# Antibody recognition of a Pseudomonas DUF2511 protein

The binder, an antibody Fv, covered a surface of helices and adjoining loops on a DUF2511 domain-containing protein from Pseudomonas. Much of this surface was polar or charged, although one loop exposed methionine and valine side chains. All structures were modelled, and the effects on binding are computed estimates that have not been tested by experiment.

Target sequence: MIQGLKFTVITVCVLAAFNCAAGTKTQTVSRVDFAEAWPFTVDSVDLTCEGPSPKALARTDDGTVYALNGSARSAAKSRGWADGRDITKPSPTMPSVKMDYSNIVQIAQELCQGS

Starting binder sequence: VH: QVQLVQSGAEVKKPGSSVKVSCKASGGFRSIPNVGWVRQAPGQGLEWVGSVFILLGTTNYARKFQGRVTITADKSSNIAYMELTSLRFEDTAVYYCARLLVIYSSSDSSPDDYVLDVWGQGTTVTVSS VL: QSALTQPPSASGSPGQSVTISCTGTYNDIGKDTRVSWYQQHAGKVPKLMIFENSKRASGVPDRFSGSKSGNTASLTVSGLQAEDEADYYCSSGSSKDLHYVFGGGTKLTVL

Here is the predicted structure of the unmutated complex.
Amino acid sequence: MIQGLKFTVITVCVLAAFNCAAGTKTQTVSRVDFAEAWPFTVDSVDLTCEGPSPKALARTDDGTVYALNGSARSAAKSRGWADGRDITKPSPTMPSVKMDYSNIVQIAQELCQGS
Amino acid sequence: QVQLVQSGAEVKKPGSSVKVSCKASGGFRSIPNVGWVRQAPGQGLEWVGSVFILLGTTNYARKFQGRVTITADKSSNIAYMELTSLRFEDTAVYYCARLLVIYSSSDSSPDDYVLDVWGQGTTVTVSS
Amino acid sequence: QSALTQPPSASGSPGQSVTISCTGTYNDIGKDTRVSWYQQHAGKVPKLMIFENSKRASGVPDRFSGSKSGNTASLTVSGLQAEDEADYYCSSGSSKDLHYVFGGGTKLTVL
């Protein structure tokens, strides 16, 4: 059971361009919500989503934005996003690959549907 | 450890439906997706379809499109596969398995799927 | 439906090596797909052996190896042992197009 799902509206303003965006939907997910199924090496991330080709993103406390799905990874170099696999634990059953985080991608992708 | 426990054997008449259950011991937290595979007597493995548990998103093999419905009940930790308009050739063992996404090490490659934990199987026999 | 083609049978004596092939069309096995191999002993459930073309699942002995070249994947079992007698299935799939398919299976007999 996923508990504690929260929606936080974050408004980011860029003074130089006067392109203050209306609130972008975010959702915080954490180790508490997923227990041993938590895939990341950090304790929580703020999920966001961009565009109609949904780009699933996770932001850590230091402000780094990580690309979570293929659509986001393909744009990561031009957008300055890091790779979400860099903060993902090894799979406990197949240590040569990263732990599955497709549940978290789905949560992030839902944020695009409400924008 | 993750275990998938399936419902018992079923004997069905042609034209009827069957609904096989697949319960996740310890719940769905470690089971992001469930895949379904069948094996007719003396035959090989055949992909049926899958469900992504959280949102209920499904993928069905073309052969089963229109006859199969795969669902998950997060509150009971049970996934289901229902096959309708049963035929004699639907006689098979039906397996559920944990479907994991494998994130490729290559930036440009698509991710992959594997079935790493299997239920014990449910024998469905279609006979008149 | 596209099928992956495997030889229906293969055999070898203890200590020998056997290679099982898995051939598909470009859409089933190609640059954008990954191949897995499953072992199934008689009356038992399948077990994941190899994934991502060549990576061994946890607990799989290193005498099992996989490779892919062009539209053909291969499973090689070296140092054959009696317990390697089983059916072996290749599969291919991709999250990009949600395509998943099995080969017809190969019965491996240890002589």
């Amino acid at each position: 059971m996923i508990q504690g799902l929260k929606f936080t509206v974050i408004t980011v303003c860029v003074l130089a361009a006067f392109n203050c965006a209306a609130g972008t939907k975010t959702q915080t997910v954490s180790r508490v919500d997923f227990a041993e199924a938590w895939p990341f090496t950090v304790d929580s991330v703020d999920l966001t989503c961009e565009g109609p080709s949904p780009k699933a993103l996770a932001r850590t406390d230091d402000g780094t934005v990580y690309a979570l799905n293929g659509s986001a990874r393909s744009a990561a170099k031009s957008r300055g996003w890091a790779d979400g696999r860099d903060i993902t634990k090894p799979s406990p059953t197949m240590p040569s690959v990263k732990m599955d985080y497709s549940n978290i991608v789905q949560i992030a992708q839902e944020l695009c549907q409400g924008s | 450890q993750v275990q998938l426990v399936q419902s018992g054997a079923e004997v069905k008449k042609p034209g009827s439906s069957v609904k096989v259950s697949c319960k996740a011991s310890g719940g769905f937290r470690s089971i992001p997706n469930v895949g379904w595979v069948r094996q007719a007597p003396g035959q090989g493995l055949e992909w049926v379809g899958s469900v992504f548990i959280l949102l209920g998103t499904t993928n069905y093999a073309r052969k089963f499109q229109g006859r199969v419905t795969i669902t998950a009940d997060k509150s009971s930790n049970i996934a289901y596969m229902e096959l309708t308009s049963l035929r004699f050739e639907d006689t098979a063992v039906y397996y559920c398995a944990r479907l994991l996404v494998i994130y490729s090490s290559s930036d440009s490659s698509p991710d992959d799927y594997v079935l790493d934990v299997w239920g014990q199987g449910t024998t469905v026999t279609v006979s008149s | 439906q596209s099928a992956l083609t495997q030889p229906p049978s293969a055999s070898g004596s203890p200590g020998q090596s056997v290679t099982i092939s898995c051939t598909g069309t470009y859409n089933d096995i190609g640059k954008d797909t990954r191949v897995s191999w499953y072992q199934q002993h008689a009356g038992k459930v399948p077990k994941l052996m190899i994934f991502e073309n060549s990576k061994r699942a946890s607990g799989v002995p290193d005498r099992f190896s996989g490779s892919k070249s062009g539209n053909t994947a291969s499973l090689t079992v070296s140092g054959l042992q009696a317990e390697d007698e089983a059916d072996y299935y290749c599969s291919s799939g991709s999250s990009k197009d949600l395509h998943y398919v099995f080969g017809g299976g190969t019965k491996l007999t240890v002589l």

Numbering is sequential along each chain, and binder residues are marked heavy or light. Each round was compared with its parent sequence, the best design up to that point.

## The heavy-chain loops and the edge of the light chain

In round 1, heavy P32L/S104Y was predicted to decrease affinity. In the parent sequence, heavy P32 in CDR-H1 lay against target D100, and heavy S104 in CDR-H3 made a backbone hydrogen bond to target R85. The variant could not be placed reliably on the target, so its contacts offered no explanation.

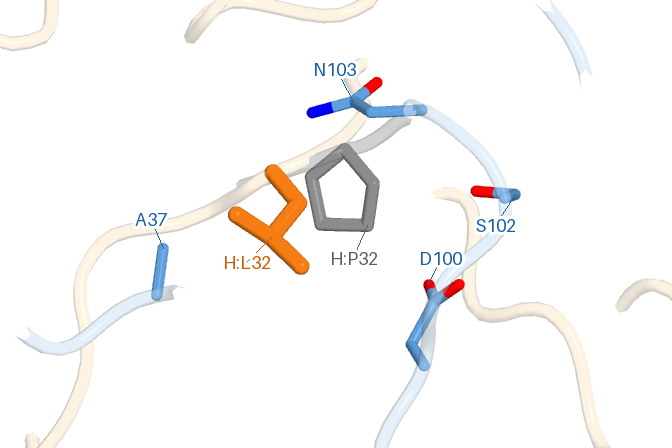
Heavy P32L is shown with the old side chain in gray, the new one in orange and target A37, D100, S102 and N103 in blue. Each close-up shows one of several predicted models, with close polar atoms joined by dashes; some don't hold up in repeat predictions, and the text doesn't count them.

The expected outcome of heavy R29L/P32Q in round 2 was no real change in binding. Heavy R29 had only grazed target F34, A35 and A37, and leucine found no stable partner. Heavy Q32 exchanged the proline's packing for faint contacts with target A37, D100 and N103. These CDR-H1 side chains apparently contributed little here, and the starting sequence was retained.

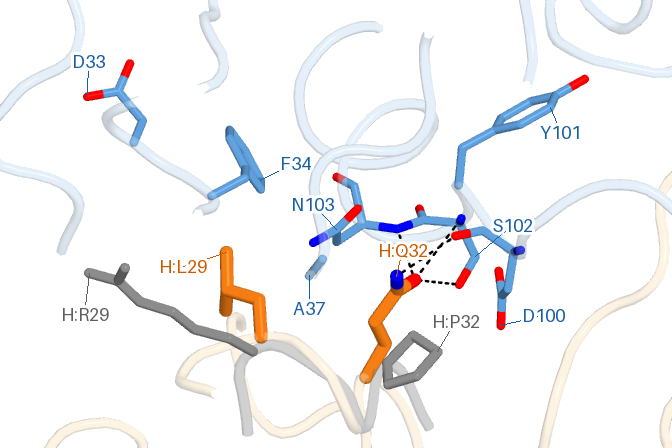
Heavy R29L/P32Q is shown with target F34, A37, D100 and N103.

The heavy L54F/D107P variant of round 3 was modelled as a far stronger binder than its parent. In CDR-H2, heavy L54 had rested on target I2, N103 and I107, whereas phenylalanine lay against target N103 and Q106 and made a backbone hydrogen bond to the latter. In CDR-H3, heavy D107 had formed a salt bridge with target R85 while sitting near the like charge of target D83. Proline merely brushed target R73 and S74, but may have relieved that repulsion and stiffened the loop. Heavy R29 also gained packing against target F34 and hydrogen bonds to target D33 and N103, although heavy P32 and I102 lost some packing. Both substitutions were carried forward, their separate contributions unresolved.

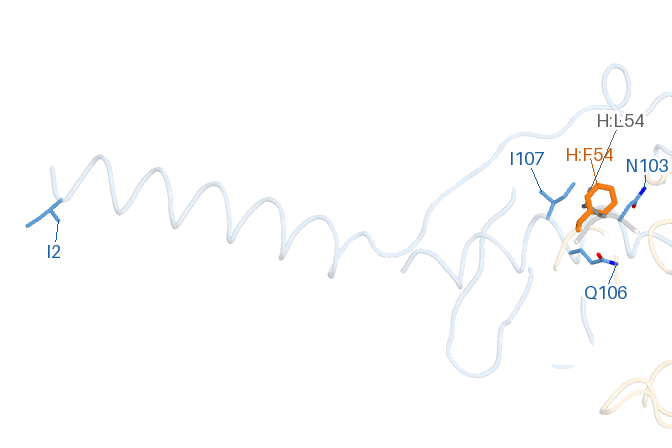
Heavy L54F is shown with target I2, N103, Q106 and I107.

Predicted binding after heavy S30D and light S58N, in round 4, was greatly reduced. Heavy position 30 still skimmed target A37, and light N58 in CDR-L2 fitted more closely against target T93 than serine had. Heavy R29, however, lost its newly gained contacts, perhaps because the neighbouring carboxylate disturbed CDR-H1. Neither substitution was kept.

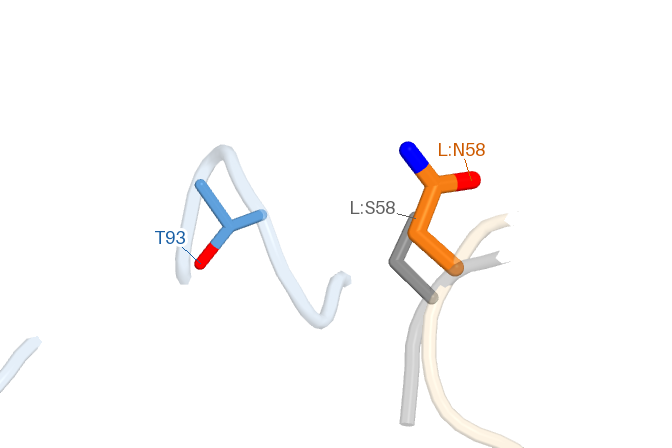
Light S58N is shown with target T93.

With heavy R29Y/L55H in round 5, affinity was expected to stay about level. Tyrosine preserved the packing against target F34 and the backbone hydrogen bond to target N103, but lost the bond to the target D33 backbone. Histidine kept the leucine's contacts with target Q106 and Q109 and added a hydrogen bond to target Q113. Gain and loss may have cancelled, and the parent sequence stood.

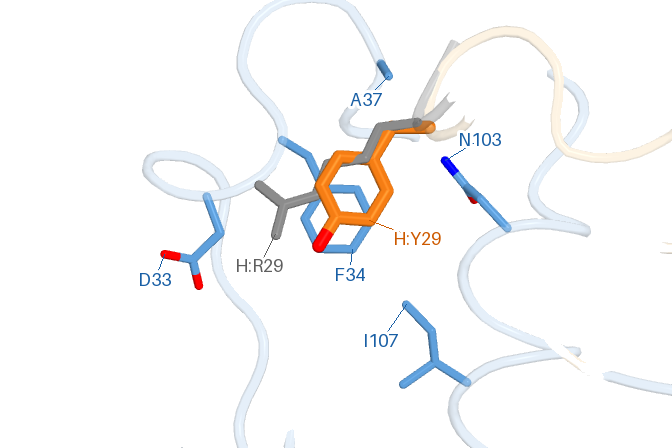
Heavy R29Y is shown with target D33, F34 and N103.

## CDR-H3 and its neighbours

The computed outcome of heavy P107A/D111Y in round 6 was a loss of binding. Alanine gave up the proline's faint contacts, while tyrosine replaced a salt bridge to target R73 with a hydrogen bond to the target G70 backbone. Heavy F54 also lost its packing against target N103. A more flexible loop was one possible cause, and the pair was discarded.

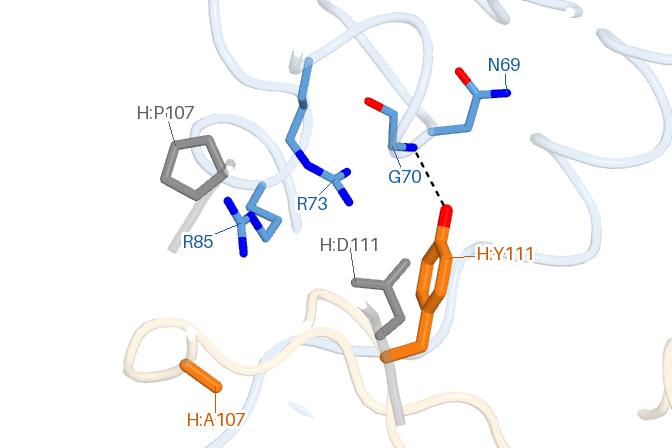
Heavy P107A/D111Y is shown with target N69, G70, R73 and R85.

The heavy I102R/Y103H variant of round 7 was predicted to be a far weaker binder and was rejected. Heavy I102 had lain against target V97, while heavy Y103 had packed among target R85, D100 and Y101 and hydrogen-bonded to target D100, Y101 and S102. No dependable bound arrangement emerged for the variant, so a need for hydrophobic bulk here remained an inference.

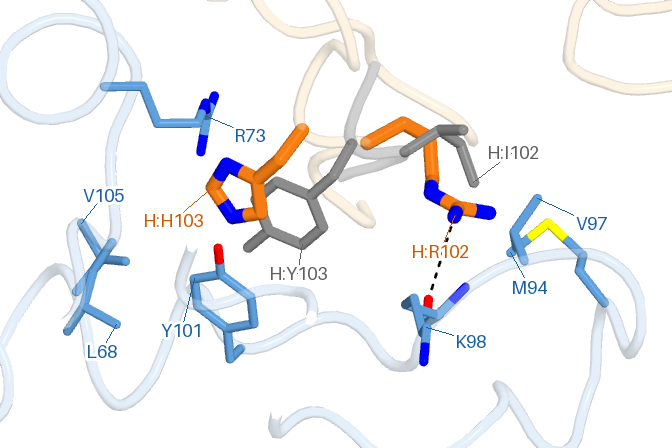
Heavy I102R/Y103H is shown with target M94, V97, Y101 and V105.

Modelled binding after heavy S106T/D111S, in round 8, fell sharply. Heavy T106 only grazed target R85, as serine had. Heavy S111 lost the salt bridge to target R73 and made no lasting contact in its place, which plausibly contributed to the decline. The parent sequence was retained.

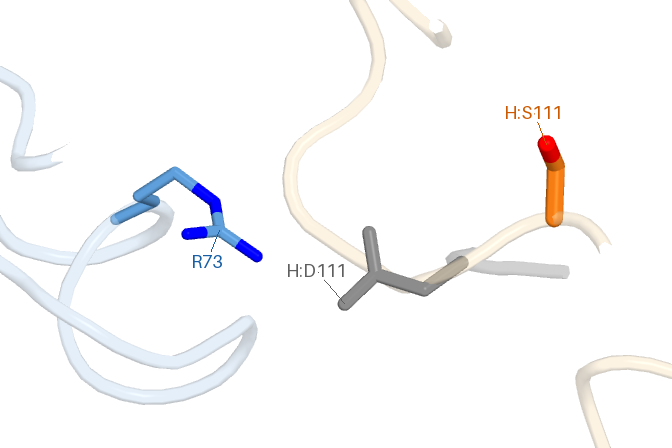
Heavy D111S is shown with target R73.

In round 9, heavy F54Y/D116K was expected to lower affinity. Tyrosine kept the phenylalanine's contacts and also reached target I107. Heavy D116 had only skirted target T93 and M94, whereas lysine pressed against that methionine, and heavy I102 lost its packing with target V97. A positive charge may have suited this nonpolar patch poorly. Neither substitution was adopted.

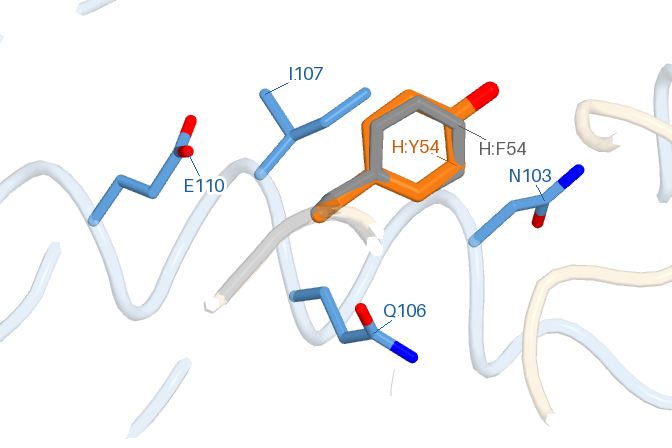
Heavy F54Y is shown with target N103, Q106, I107 and E110.

The predicted outcome of heavy N33Q/L100N in round 10 was a large loss of binding. Heavy N33 in CDR-H1 had hydrogen-bonded to target S102 and Q106, but glutamine, a methylene longer, held neither. Heavy I53 also lost its backbone bond to target Q106. Heavy N100 still met target M94 and D100, though with a more polar surface than leucine. Either change could have been costly, and both were dropped.

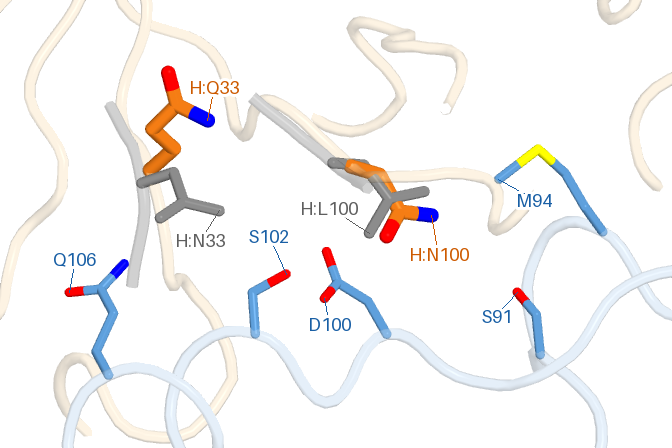
Heavy N33Q/L100N is shown with target M94, D100, S102 and Q106.

The heavy S105L/D116R variant of round 11 was computed to bind more weakly and was set aside. Leucine, like serine, scarcely reached target R85. Arginine settled against target M94 as lysine had, again suggesting that a positive charge was unfavourable there. Elsewhere, heavy R29 lost its bond to target D33, and heavy F54 its packing against target N103.

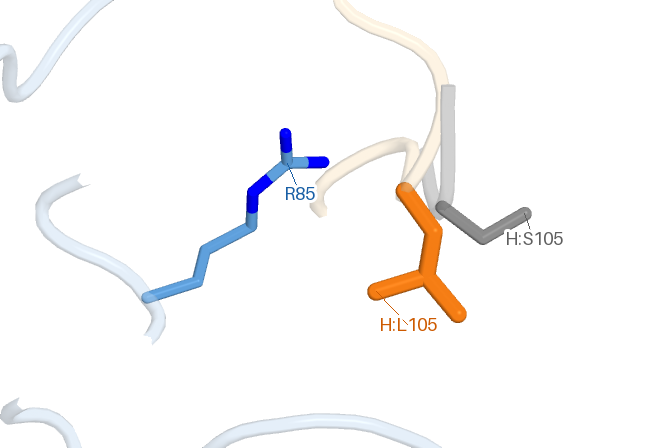
Heavy S105L is shown with target R85.

## Contacts around target R73 and R85

Predicted binding after heavy R29Y/Y103F, in round 12, was improved. Heavy Y29 again kept the arginine's contacts with target F34 and N103. Heavy F103 lost the tyrosine's hydrogen bonds, but extended its packing from target R85, D100 and Y101 to target S102 and V105. Heavy V101 also gained contact with target S102, and heavy S105 a backbone bond to target R85. The site may have accommodated the ring better without its hydroxyl, although that substitution was never tested alone. Both entered the parent sequence.

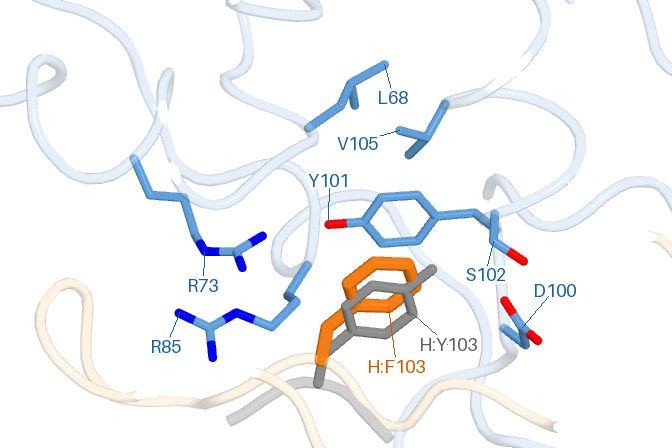
Heavy Y103F is shown with target R85, D100, Y101, S102 and V105.

With heavy I53V/D111Y in round 13, affinity was expected to increase, and the pair was carried forward. Valine preserved the backbone hydrogen bond to target Q106. Tyrosine again traded the salt bridge with target R73 for a bond to the target G70 backbone. This time heavy P110 also packed against target G70 and heavy S104 gained a backbone bond to target R73, although heavy S105 lost its bond to target R85. The contrast with round 6 suggested that the tyrosine's value depended on its surroundings, possibly including heavy P107.

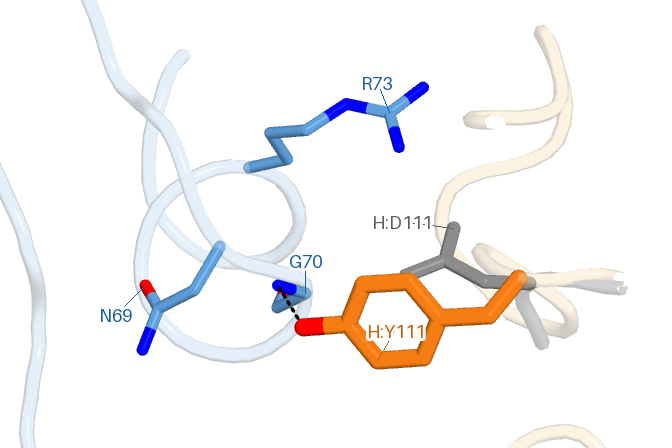
Heavy D111Y is shown with target N69, G70 and R73.

The modelled outcome of heavy P107S/D116T in round 14 was a large loss of binding. Heavy P107 had by then formed a backbone hydrogen bond to target S74, and heavy D116 lightly touched target T93 and M94. Neither replacement kept a stable contact. As in round 6, removing the proline may have loosened the loop, and the variant was rejected.

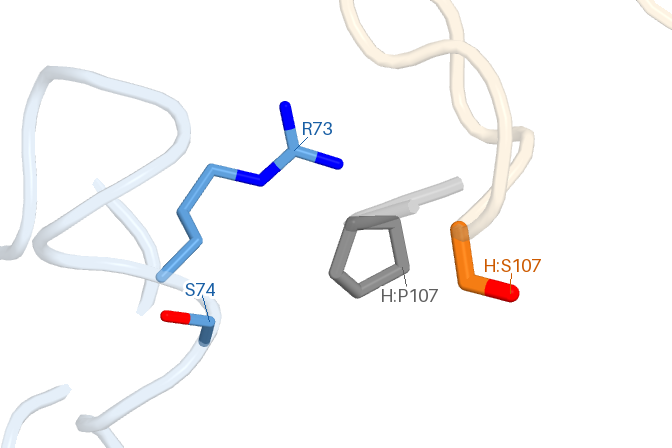
Heavy P107S is shown with target R73 and S74.

## The interface as a whole

The best design came from round 13 and carried heavy R29Y/I53V/L54F/Y103F/D107P/D111Y. It was predicted to bind far better than the starting sequence, with a confidently modelled interface.

Final binder sequence: VH: QVQLVQSGAEVKKPGSSVKVSCKASGGFYSIPNVGWVRQAPGQGLEWVGSVFVFLGTTNYARKFQGRVTITADKSSNIAYMELTSLRFEDTAVYYCARLLVIFSSSPSSPYDYVLDVWGQGTTVTVSS VL: QSALTQPPSASGSPGQSVTISCTGTYNDIGKDTRVSWYQQHAGKVPKLMIFENSKRASGVPDRFSGSKSGNTASLTVSGLQAEDEADYYCSSGSSKDLHYVFGGGTKLTVL

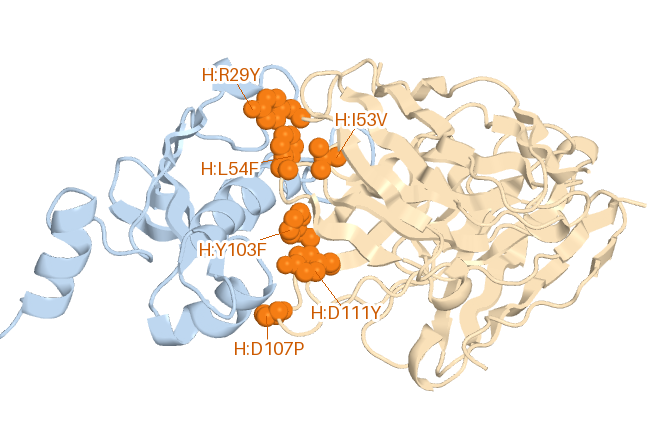
The final complex is shown with the target in pale blue, the binder in pale orange and the substituted side chains as orange spheres.

The predictions favoured a binder that surrounded target Q106 with hydrogen bonds, from the short amide of heavy N33 and the CDR-H2 backbone, with aromatic rings at heavy 29 and 54 nearby. In CDR-H3 they favoured phenylalanine at heavy 103 among target R85, Y101 and V105, proline at heavy 107 beside target S74 and, in that setting, tyrosine at heavy 111 reaching target G70. Nonpolar heavy L100 and I102, with light L48 and F51, covered target M94 and V97.

Because substitutions came in pairs, the cautions are provisional. The predictions disfavoured lengthening heavy N33, replacing heavy P107, leaving heavy 111 without a partner, and placing an acid at heavy 30 or a positive charge at heavy 116. They also argued against exchanging hydrophobic bulk at heavy 100, 102 and 103 for polar or charged side chains.